Shaping a nanobody against a ParB/Sulfiredoxin domain-containing protein

The target, a ParB/Sulfiredoxin domain-containing protein from Erysipelotrichaceae (possibly just one domain of it): MINKKVHISKIHFTYVESEALIDSIAKRGVAIAVQVNMHDDYYECVDGNKRLTACKILSLQDKKFEMVPVMIMNDYSKAGSAFWGNTQNKH

The starting nanobody: QVQLVESGGGVVQAGGSLRLSCAASGSNVKDLPFAWYRQAPGNVRRLVAAIPADDSDPNYEDSVRGRFTISRDNAENTVSLQMNSLKPEDTAIYYCNVFSISAASRRLERSWGQGTQVTVSS

Computed backbone of the complex, before any changes:
């Protein structure tokens, strides 16, 4: 699993607002990284739709919220591992 | 406290156009993020279009991109939504919204209008 920051435009997610979470993230940032699966040219949200929605709203005020901390759950590496390469081969 | 009043809603045939306007009072909105949301029956309120606080390029929901244009008029303290090529799916109550992060409380403070109905008949 890899933690890094990803620009929100690269993440596909379902829009779900939470006022309490927007307030929390405005004060403290994203404390728990959003869980994503990495695809060739985008990330798919596994868990964190409300956090992503909050970041999208807050980025209208402050662009720093466009960079979202993510945890990549499907850990596909470009380092040439035959099992974990750029191709999907789990099934 | 910012007070927002929407206007310009109504009934229009598919393919038609409407211009929504949001008049702000009680505060200057020129340096704040401004957004239009809509709520269709049975659905949650969703972001349609927004102008970031730094007045960079507006954001649009994918289904309205190229058809809707959000703009700000600082002289009139208004924000508008020009809606072209309207579809029945655009039928909803449209709300304008402005927000800021309060320096005192560090909380998100949002102001909403009462909403204006847009109905697009086929």
């Amino acid at each position: 699993m890899i933690n890094k920051k990803v620009h929100i435009s690269k993440i596909h997610f379902t829009y779900v607002e939470s006022e309490a979470l927007i307030d929390s993230i405005a004060k403290r940032g994203v404390a728990i990284a959003v869980q994503v699966n990495m695809h060739d040219d985008y990330y798919e949200c596994v868990d964190g739709n409300k956090r992503l929605t909050a970041c999208k709203i807050l980025s209208l005020q402050d662009k720093k919220f466009e960079m979202v901390p993510v945890m990549i759950m499907n850990d596909y590496s470009k380092a040439g591992s035959a099992f974990w390469g750029n191709t999907q081969n789990k099934h | 406290q910012v007070q927002l009043v929407e206007s310009g809603g109504g009934v229009v045939q598919a393919g038609g156009s409407l211009r929504l306007s949001c008049a702000a009072s009680g505060s200057n909105v020129k340096d704040l993020p401004f957004a239009w949301y809509r709520q269709a029956p049975g659905n949650v309120r969703r972001l349609v279009a927004a102008i970031p606080a730094d007045d960079s390029d507006p954001n649009y929901e994918d289904s309205v991109r190229g058809r809707f244009t959000i703009s700000r008029d600082n002289a009139e303290n208004t924000v508008s939504l020009q809606m072209n090529s309207l579809k029945p799916e655009d039928t909803a109550i449209y709300y304008c919204n402005v927000f800021s992060i309060s320096a005192a409380s560090r909380r998100l403070e949002r102001s909403w209008g009462q909403g204006t109905q847009v109905t697009v008949s086929s």

The site took in two helical stretches of the target, one carrying E19, I22, D23, A26 and K27, the other K56, I57, L58, L60, Q61 and K63, along with Y15 and E17 in a loop. The nanobody's CDR1 and CDR2 gathered around target L60, its CDR3 reached across both stretches, and its framework met the loop. Numbering runs sequentially along each chain, with no antibody scheme.

All the structures and binding effects here were predicted by computer, and none was measured in a laboratory. Each variant was built on the current lead and compared with it, beginning with the starting nanobody.

The first variant, P33G/A53P/L108I, was a far poorer predicted binder. In the lead, P33 of CDR1 rested against target L60 and Q61, and A53 of CDR2 made a backbone hydrogen bond with L60. L108 of CDR3 touched target I22 and bonded to D23 through its backbone. The variant could not be placed reliably. Glycine removes a contact surface and proline removes a backbone hydrogen donor, but no one mutation could be blamed.

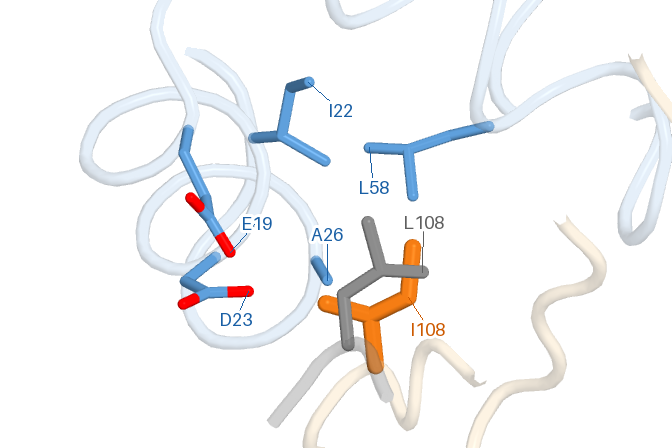
L108I is shown near target I22, D23 and L58, with the old side chain gray, the new one orange and the target's residues blue. These views use one predicted model apiece and draw its polar contacts as dashes; the discussion ignores those that don't recur across predictions.

F99Y/I101R/S102D was computed to be strongly unfavorable. All three positions lie in CDR3, where F99 had lain against target I57 and L60, I101 had met L58, and S102 had no lasting contact. No dependable arrangement emerged. Putting a charged arginine beside a leucine may have been costly, though the other mutations could also have contributed.

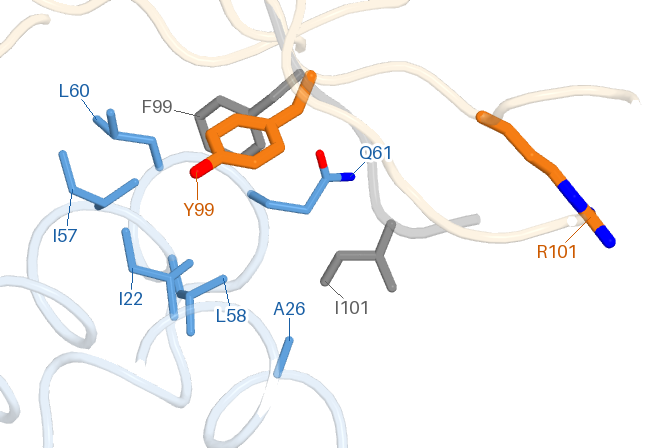
F99Y and I101R are overlaid on the lead's pose, near target I57, L58 and L60.

A50N/S56F/F99P was much less likely to bind, by the model. In CDR2, A50 had touched target L60 and S56 had hydrogen-bonded to K63. The variant's position was uncertain, so its chemistry offered only possibilities: asparagine might crowd the leucine, phenylalanine cannot replace serine's hydroxyl, and proline at 99 could distort the base of CDR3.

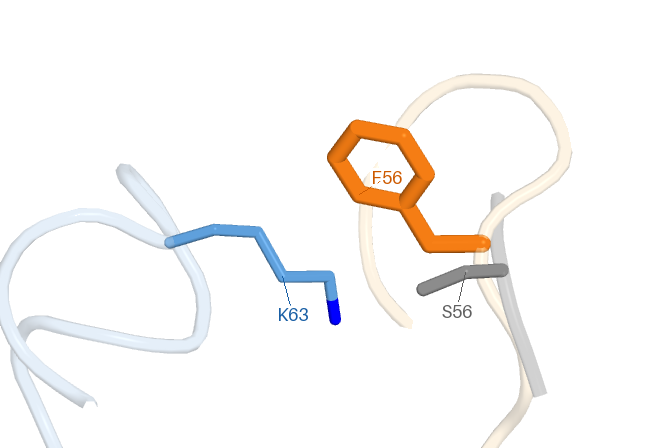
S56F is overlaid on the lead's pose, beside target K63.

The single mutation P52I was predicted to be harmful. P52, in CDR2, had sat against target L60, and with isoleucine the complex no longer took a clear shape. Both side chains are nonpolar, so hydrophobicity alone was not enough. The bulkier, branched residue probably fitted this spot less well.

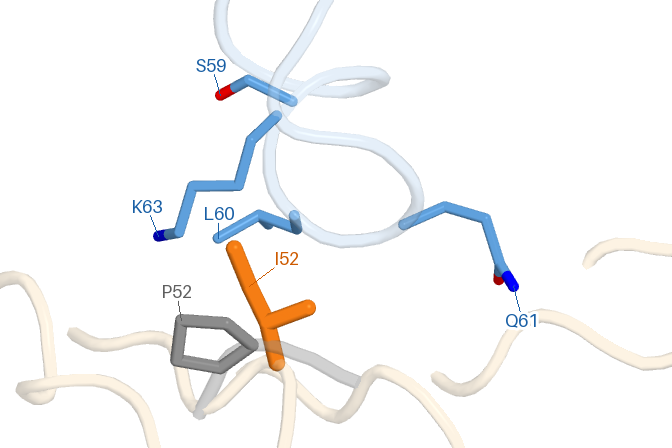
P52I is overlaid on the lead's pose, near target S59, L60 and Q61.

P33L/R107P/R110Y came out as a poorer predicted binder. Besides enlarging the CDR1 residue next to target L60 and Q61, it replaced two CDR3 arginines. R107 had only grazed target D23 and K27, whereas R110 had formed a salt bridge with E17. The placement was unreliable, and losing that charge pair was one plausible cause.

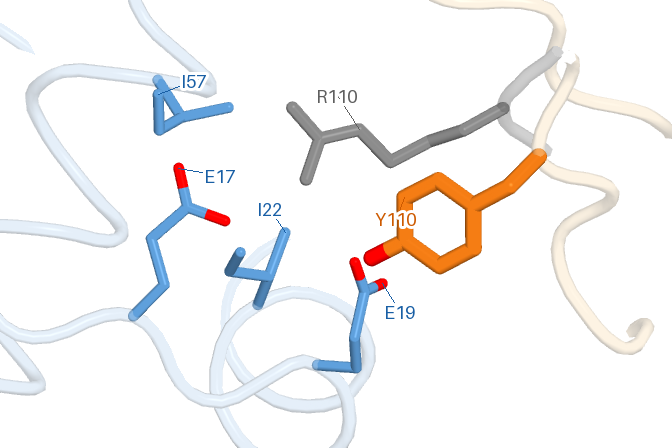
R110Y is overlaid on the lead's pose, near target E17 and E19.

P33S/A53P/F99Y was computed to be unfavorable. These mutations all fell around target L60, adding hydroxyls where the nanobody had offered nonpolar surfaces and again putting proline into the hydrogen-bonded backbone of CDR2. The model found no convincing complex, and the individual effects could not be separated.

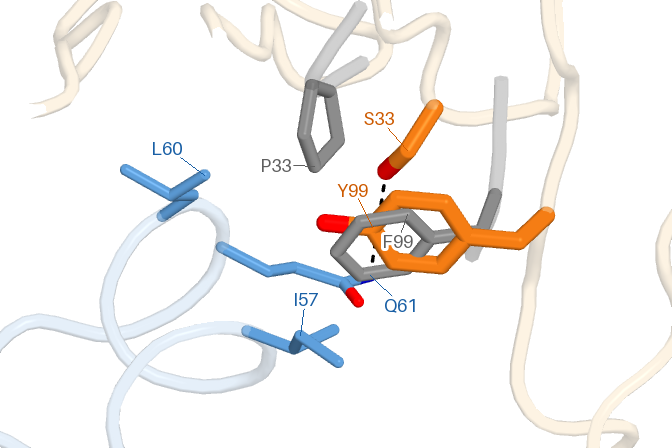
F99Y and P33S are shown with target I57, L60 and Q61.

The model made F99H/R106Y/R110K far less likely to bind. In CDR3, R106 had lain along target K27, while F99 met I57 and L60 and R110 paired with E17. Lysine kept the positive charge at 110, but it is shorter than arginine and lacks its broad hydrogen-bonding head. With no trustworthy structure, that explanation remained tentative.

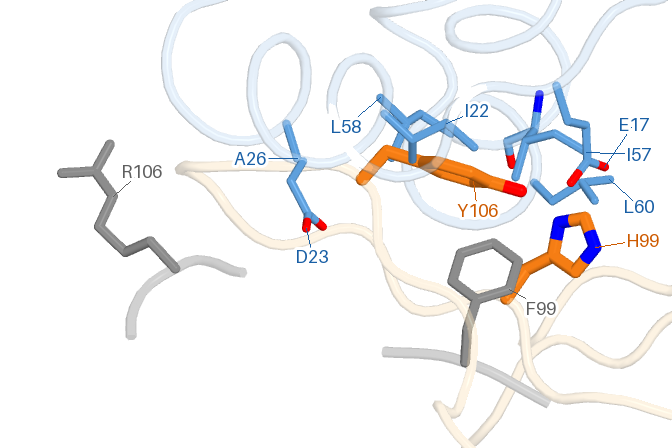
R106Y and F99H are overlaid on the lead's pose, among target residues including D23, A26, I57 and L60.

A53S/N59Y/R106G was predicted to be harmless, but brought no clear gain. S53 kept the backbone bond with target L60 and added hydrogen bonding to the backbone of L60 and Q61. Elsewhere in CDR2, N59 had scarcely reached L60, while the new tyrosine leaned on target K56. G106 gave up the arginine's contact with K27, only brushing it and A26. Gains and losses may have cancelled, and the lead stayed as it was.

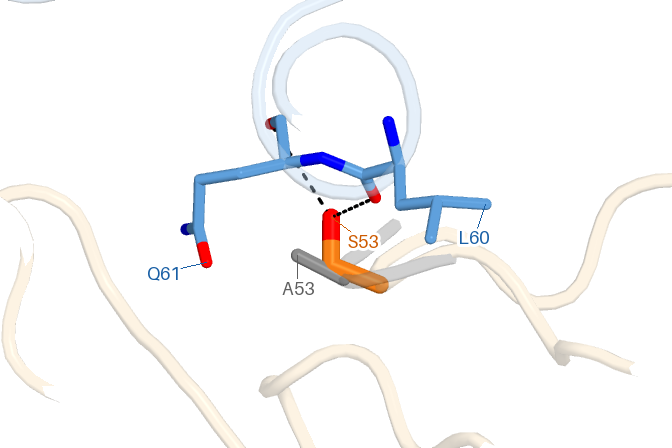
A53S is shown with target L60 and Q61.

S56A/S100E/L108N was a poorer predicted binder. It removed the hydroxyl that bonded to target K63, put a charge at a CDR3 position just touching Q61, and offered I22 a polar amide in place of leucine. Any of these might have hurt, and the structure was too uncertain to say which.

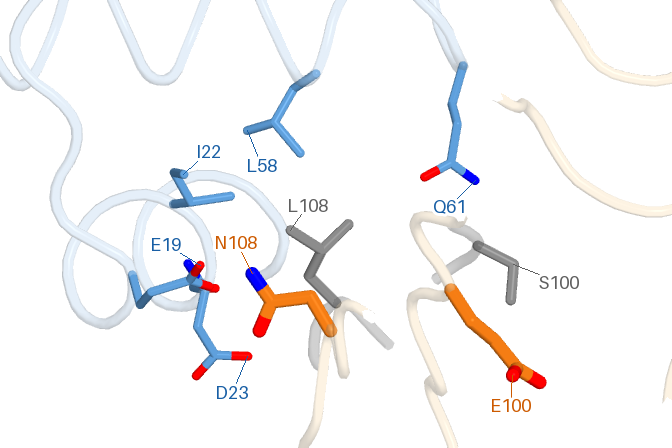
L108N and S100E are shown with target residues including I22, L58 and Q61.

D54E, on its own, was computed to be unfavorable. The CDR2 aspartate had made only slight contact with target K63, and glutamate kept its charge while adding one carbon. Even so, the nanobody lost its well-defined placement. The contacts did not explain this.

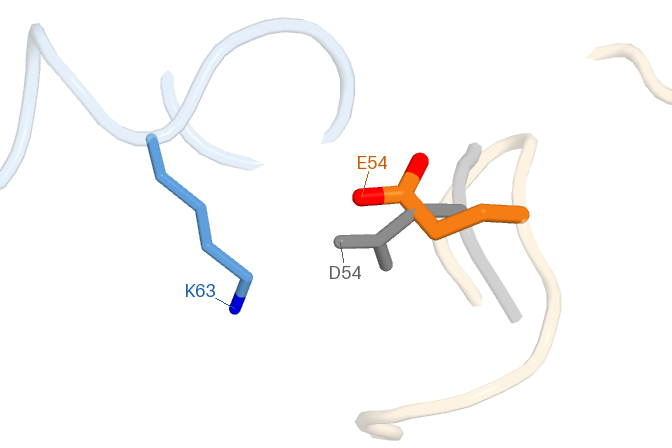
D54E is shown beside target K63.

P52A/D54H/L108I was about as likely to bind as the lead, by the model, and was not carried forward. A52 still met target L60. H54 hydrogen-bonded to the backbone of target S59 and L60 and lay against Q61 and K63, while I108 preserved leucine's contacts with I22 and D23. Nanobody N59 also gained a hydrogen bond to target K56. In this combination, then, 52 did not need proline and 54 did not need a charge. The tolerance of L108I also suggested that P33G or A53P had been the trouble in the first variant.

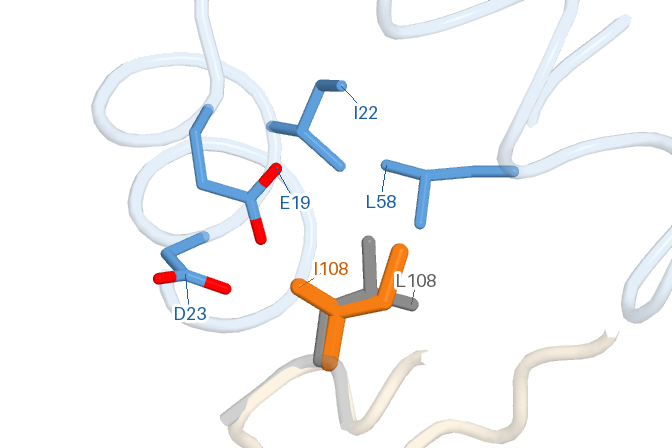
L108I is shown with target E19, I22, D23 and L58.

R106K/L108Y/R110N was predicted to be very harmful. This CDR3 variant shortened the side chain along target K27, brought a hydroxyl-bearing ring toward I22, and removed the charge facing E17. It yielded no reliable complex. Asparagine cannot form a salt bridge, which again cast suspicion on position 110 without isolating it.

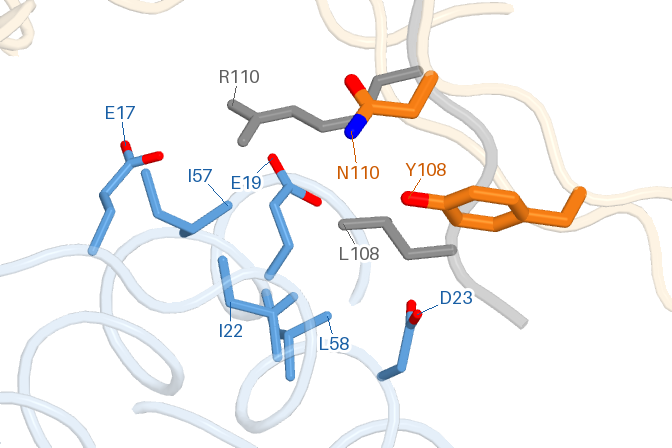
L108Y and R110N are overlaid on the lead's pose, near target E17, E19, I22 and L58.

R110Y alone gave a far poorer predicted binder. With the salt bridge to target E17 no longer possible, the model could not settle the nanobody on the site. Here the loss belonged to one position. Target E17 and E19 form an acidic patch, and a neutral ring was presumably a poor substitute for arginine's long, positively charged side chain.

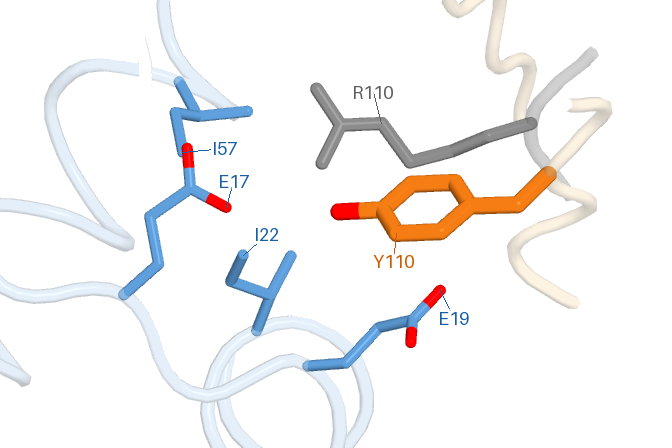
R110Y is shown with target E17, E19, I22 and I57.

A53V/I101W/R110K was computed to be highly unfavorable. It put a branched side chain next to target Q61, a large ring where isoleucine had met L58, and lysine opposite E17. The placement was again doubtful. Both variants carrying R110K had now fared badly, hinting that charge alone might not suffice, although each had other mutations.

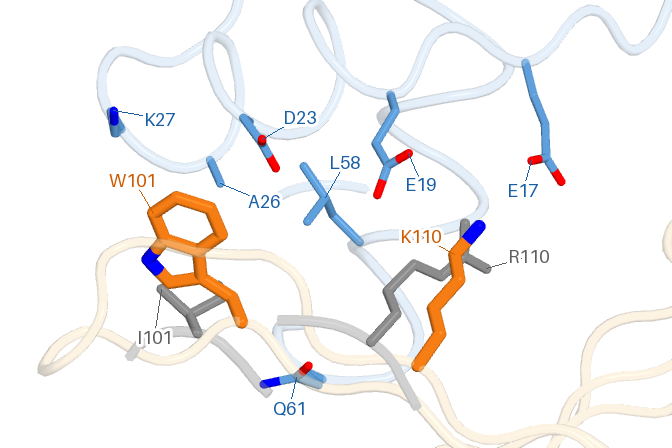
I101W and R110K are shown with target residues including E17, E19, L58 and Q61.

N59W/F99Q/L108F was a far better predicted binder and became the current lead. W59 lay against target K56, whose long aliphatic stem and charged tip can both suit an aromatic ring. Q99 exchanged phenylalanine's nonpolar contacts for a hydrogen bond to the backbone of target I57. F108 extended beyond I22 to reach I57 and L58, drawing on both helical stretches.

The rest of the interface adjusted too. Framework L47 gained a backbone hydrogen bond to target Y15, and nanobody R106 formed a salt bridge with target D62, while framework Y37 lost its hold on E17. One reading is that F108 took over the covering of I57, leaving 99 free to be polar. No mutation was tested alone, however, so the credit belonged to the set.

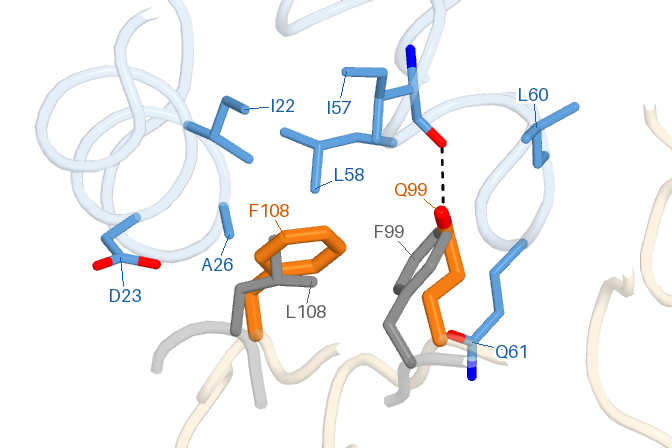
L108F and F99Q are shown with target residues including I22, I57, L58 and L60.

Added to that lead, A50G was predicted to be helpful, and it was kept. Alanine had pressed against target L60, whereas glycine hardly touched it, and framework L47 now reached that leucine. Removing a methyl group may have let L60 settle against the framework. The gain came despite losses: nanobody D54 gave up a salt bridge it had with target K63 in the preceding lead, and I101 lost its contact with L58 and its backbone bond to Q61.

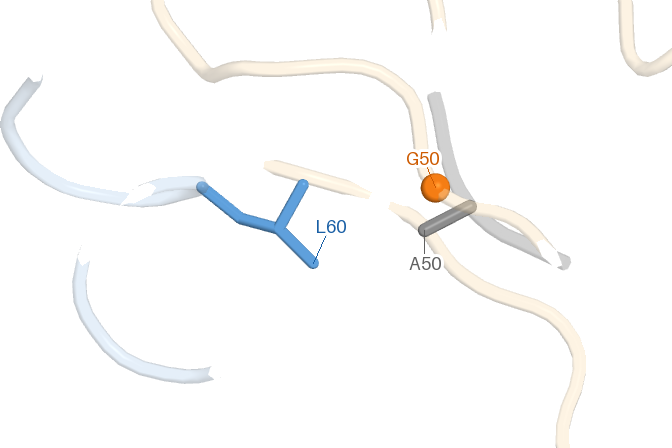
A50G is shown beside target L60.

L32Y/A53L/F108Y was less likely to bind than this new lead, by the model. Position 32, in CDR1, made no stable target contact with either residue, and L53 kept alanine's interactions with target L60 and Q61. The visible change was at 108, where tyrosine still met I22 and L58 but lost I57 and the backbone bond to D23. Its hydroxyl may have suited this nonpolar patch poorly, although the other mutations could not be cleared.

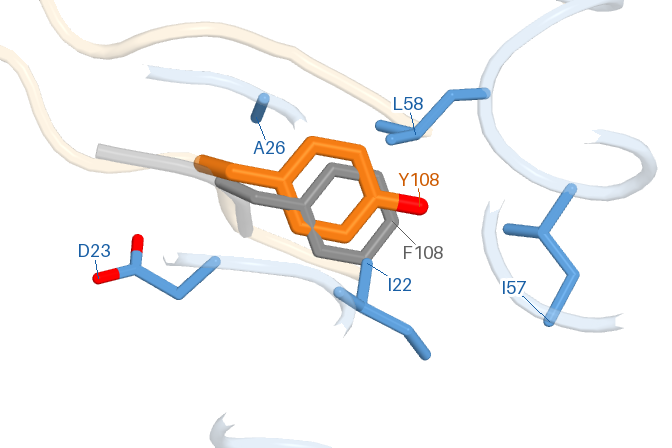
F108Y is shown with target I22, D23, A26, I57 and L58.

The best design overall carried A50G/N59W/F99Q/L108F. It was a far better predicted binder than the starting nanobody, and its interface was modelled with confidence.

Its sequence was: QVQLVESGGGVVQAGGSLRLSCAASGSNVKDLPFAWYRQAPGNVRRLVAGIPADDSDPWYEDSVRGRFTISRDNAENTVSLQMNSLKPEDTAIYYCNVQSISAASRRFERSWGQGTQVTVSS

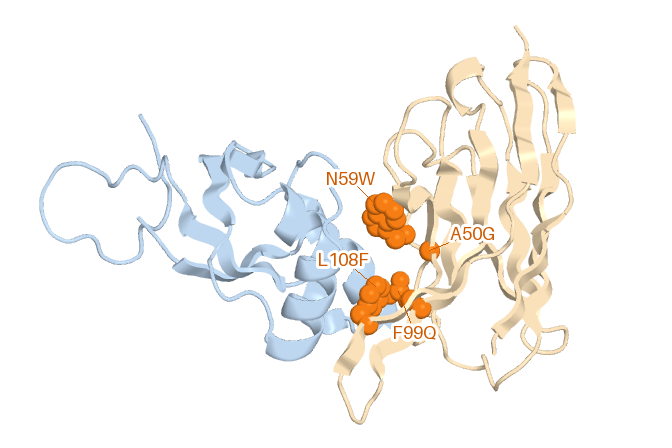
The whole final complex is shown with the target pale blue, the nanobody pale orange and the side chains that differ from the start as orange spheres.

For this target, the predictions favor arginine at nanobody position 110, which ended up paired with both target E17 and E19. They favor a combination of phenylalanine at 108 against target I22, I57 and L58, glutamine at 99 bonding to the I57 backbone, and tryptophan at 59 along K56. Around target L60, they favor compact residues, with glycine at 50 and proline at 33 and 52, supported by framework L47, which joins R46 in meeting target Y15. Position 53 accepted several side chains while keeping its backbone bond to L60. The best design also retained the S56 hydroxyl for target K63, I101 against Q61 and R106 along K27.

The clearest changes to avoid, by the model, are tyrosine at 110, isoleucine at 52 and glutamate at 54, each unfavorable on its own. With less certainty, because they came only in combinations, the predictions also argue against other replacements for R110, proline at 53, and asparagine or tyrosine at 108.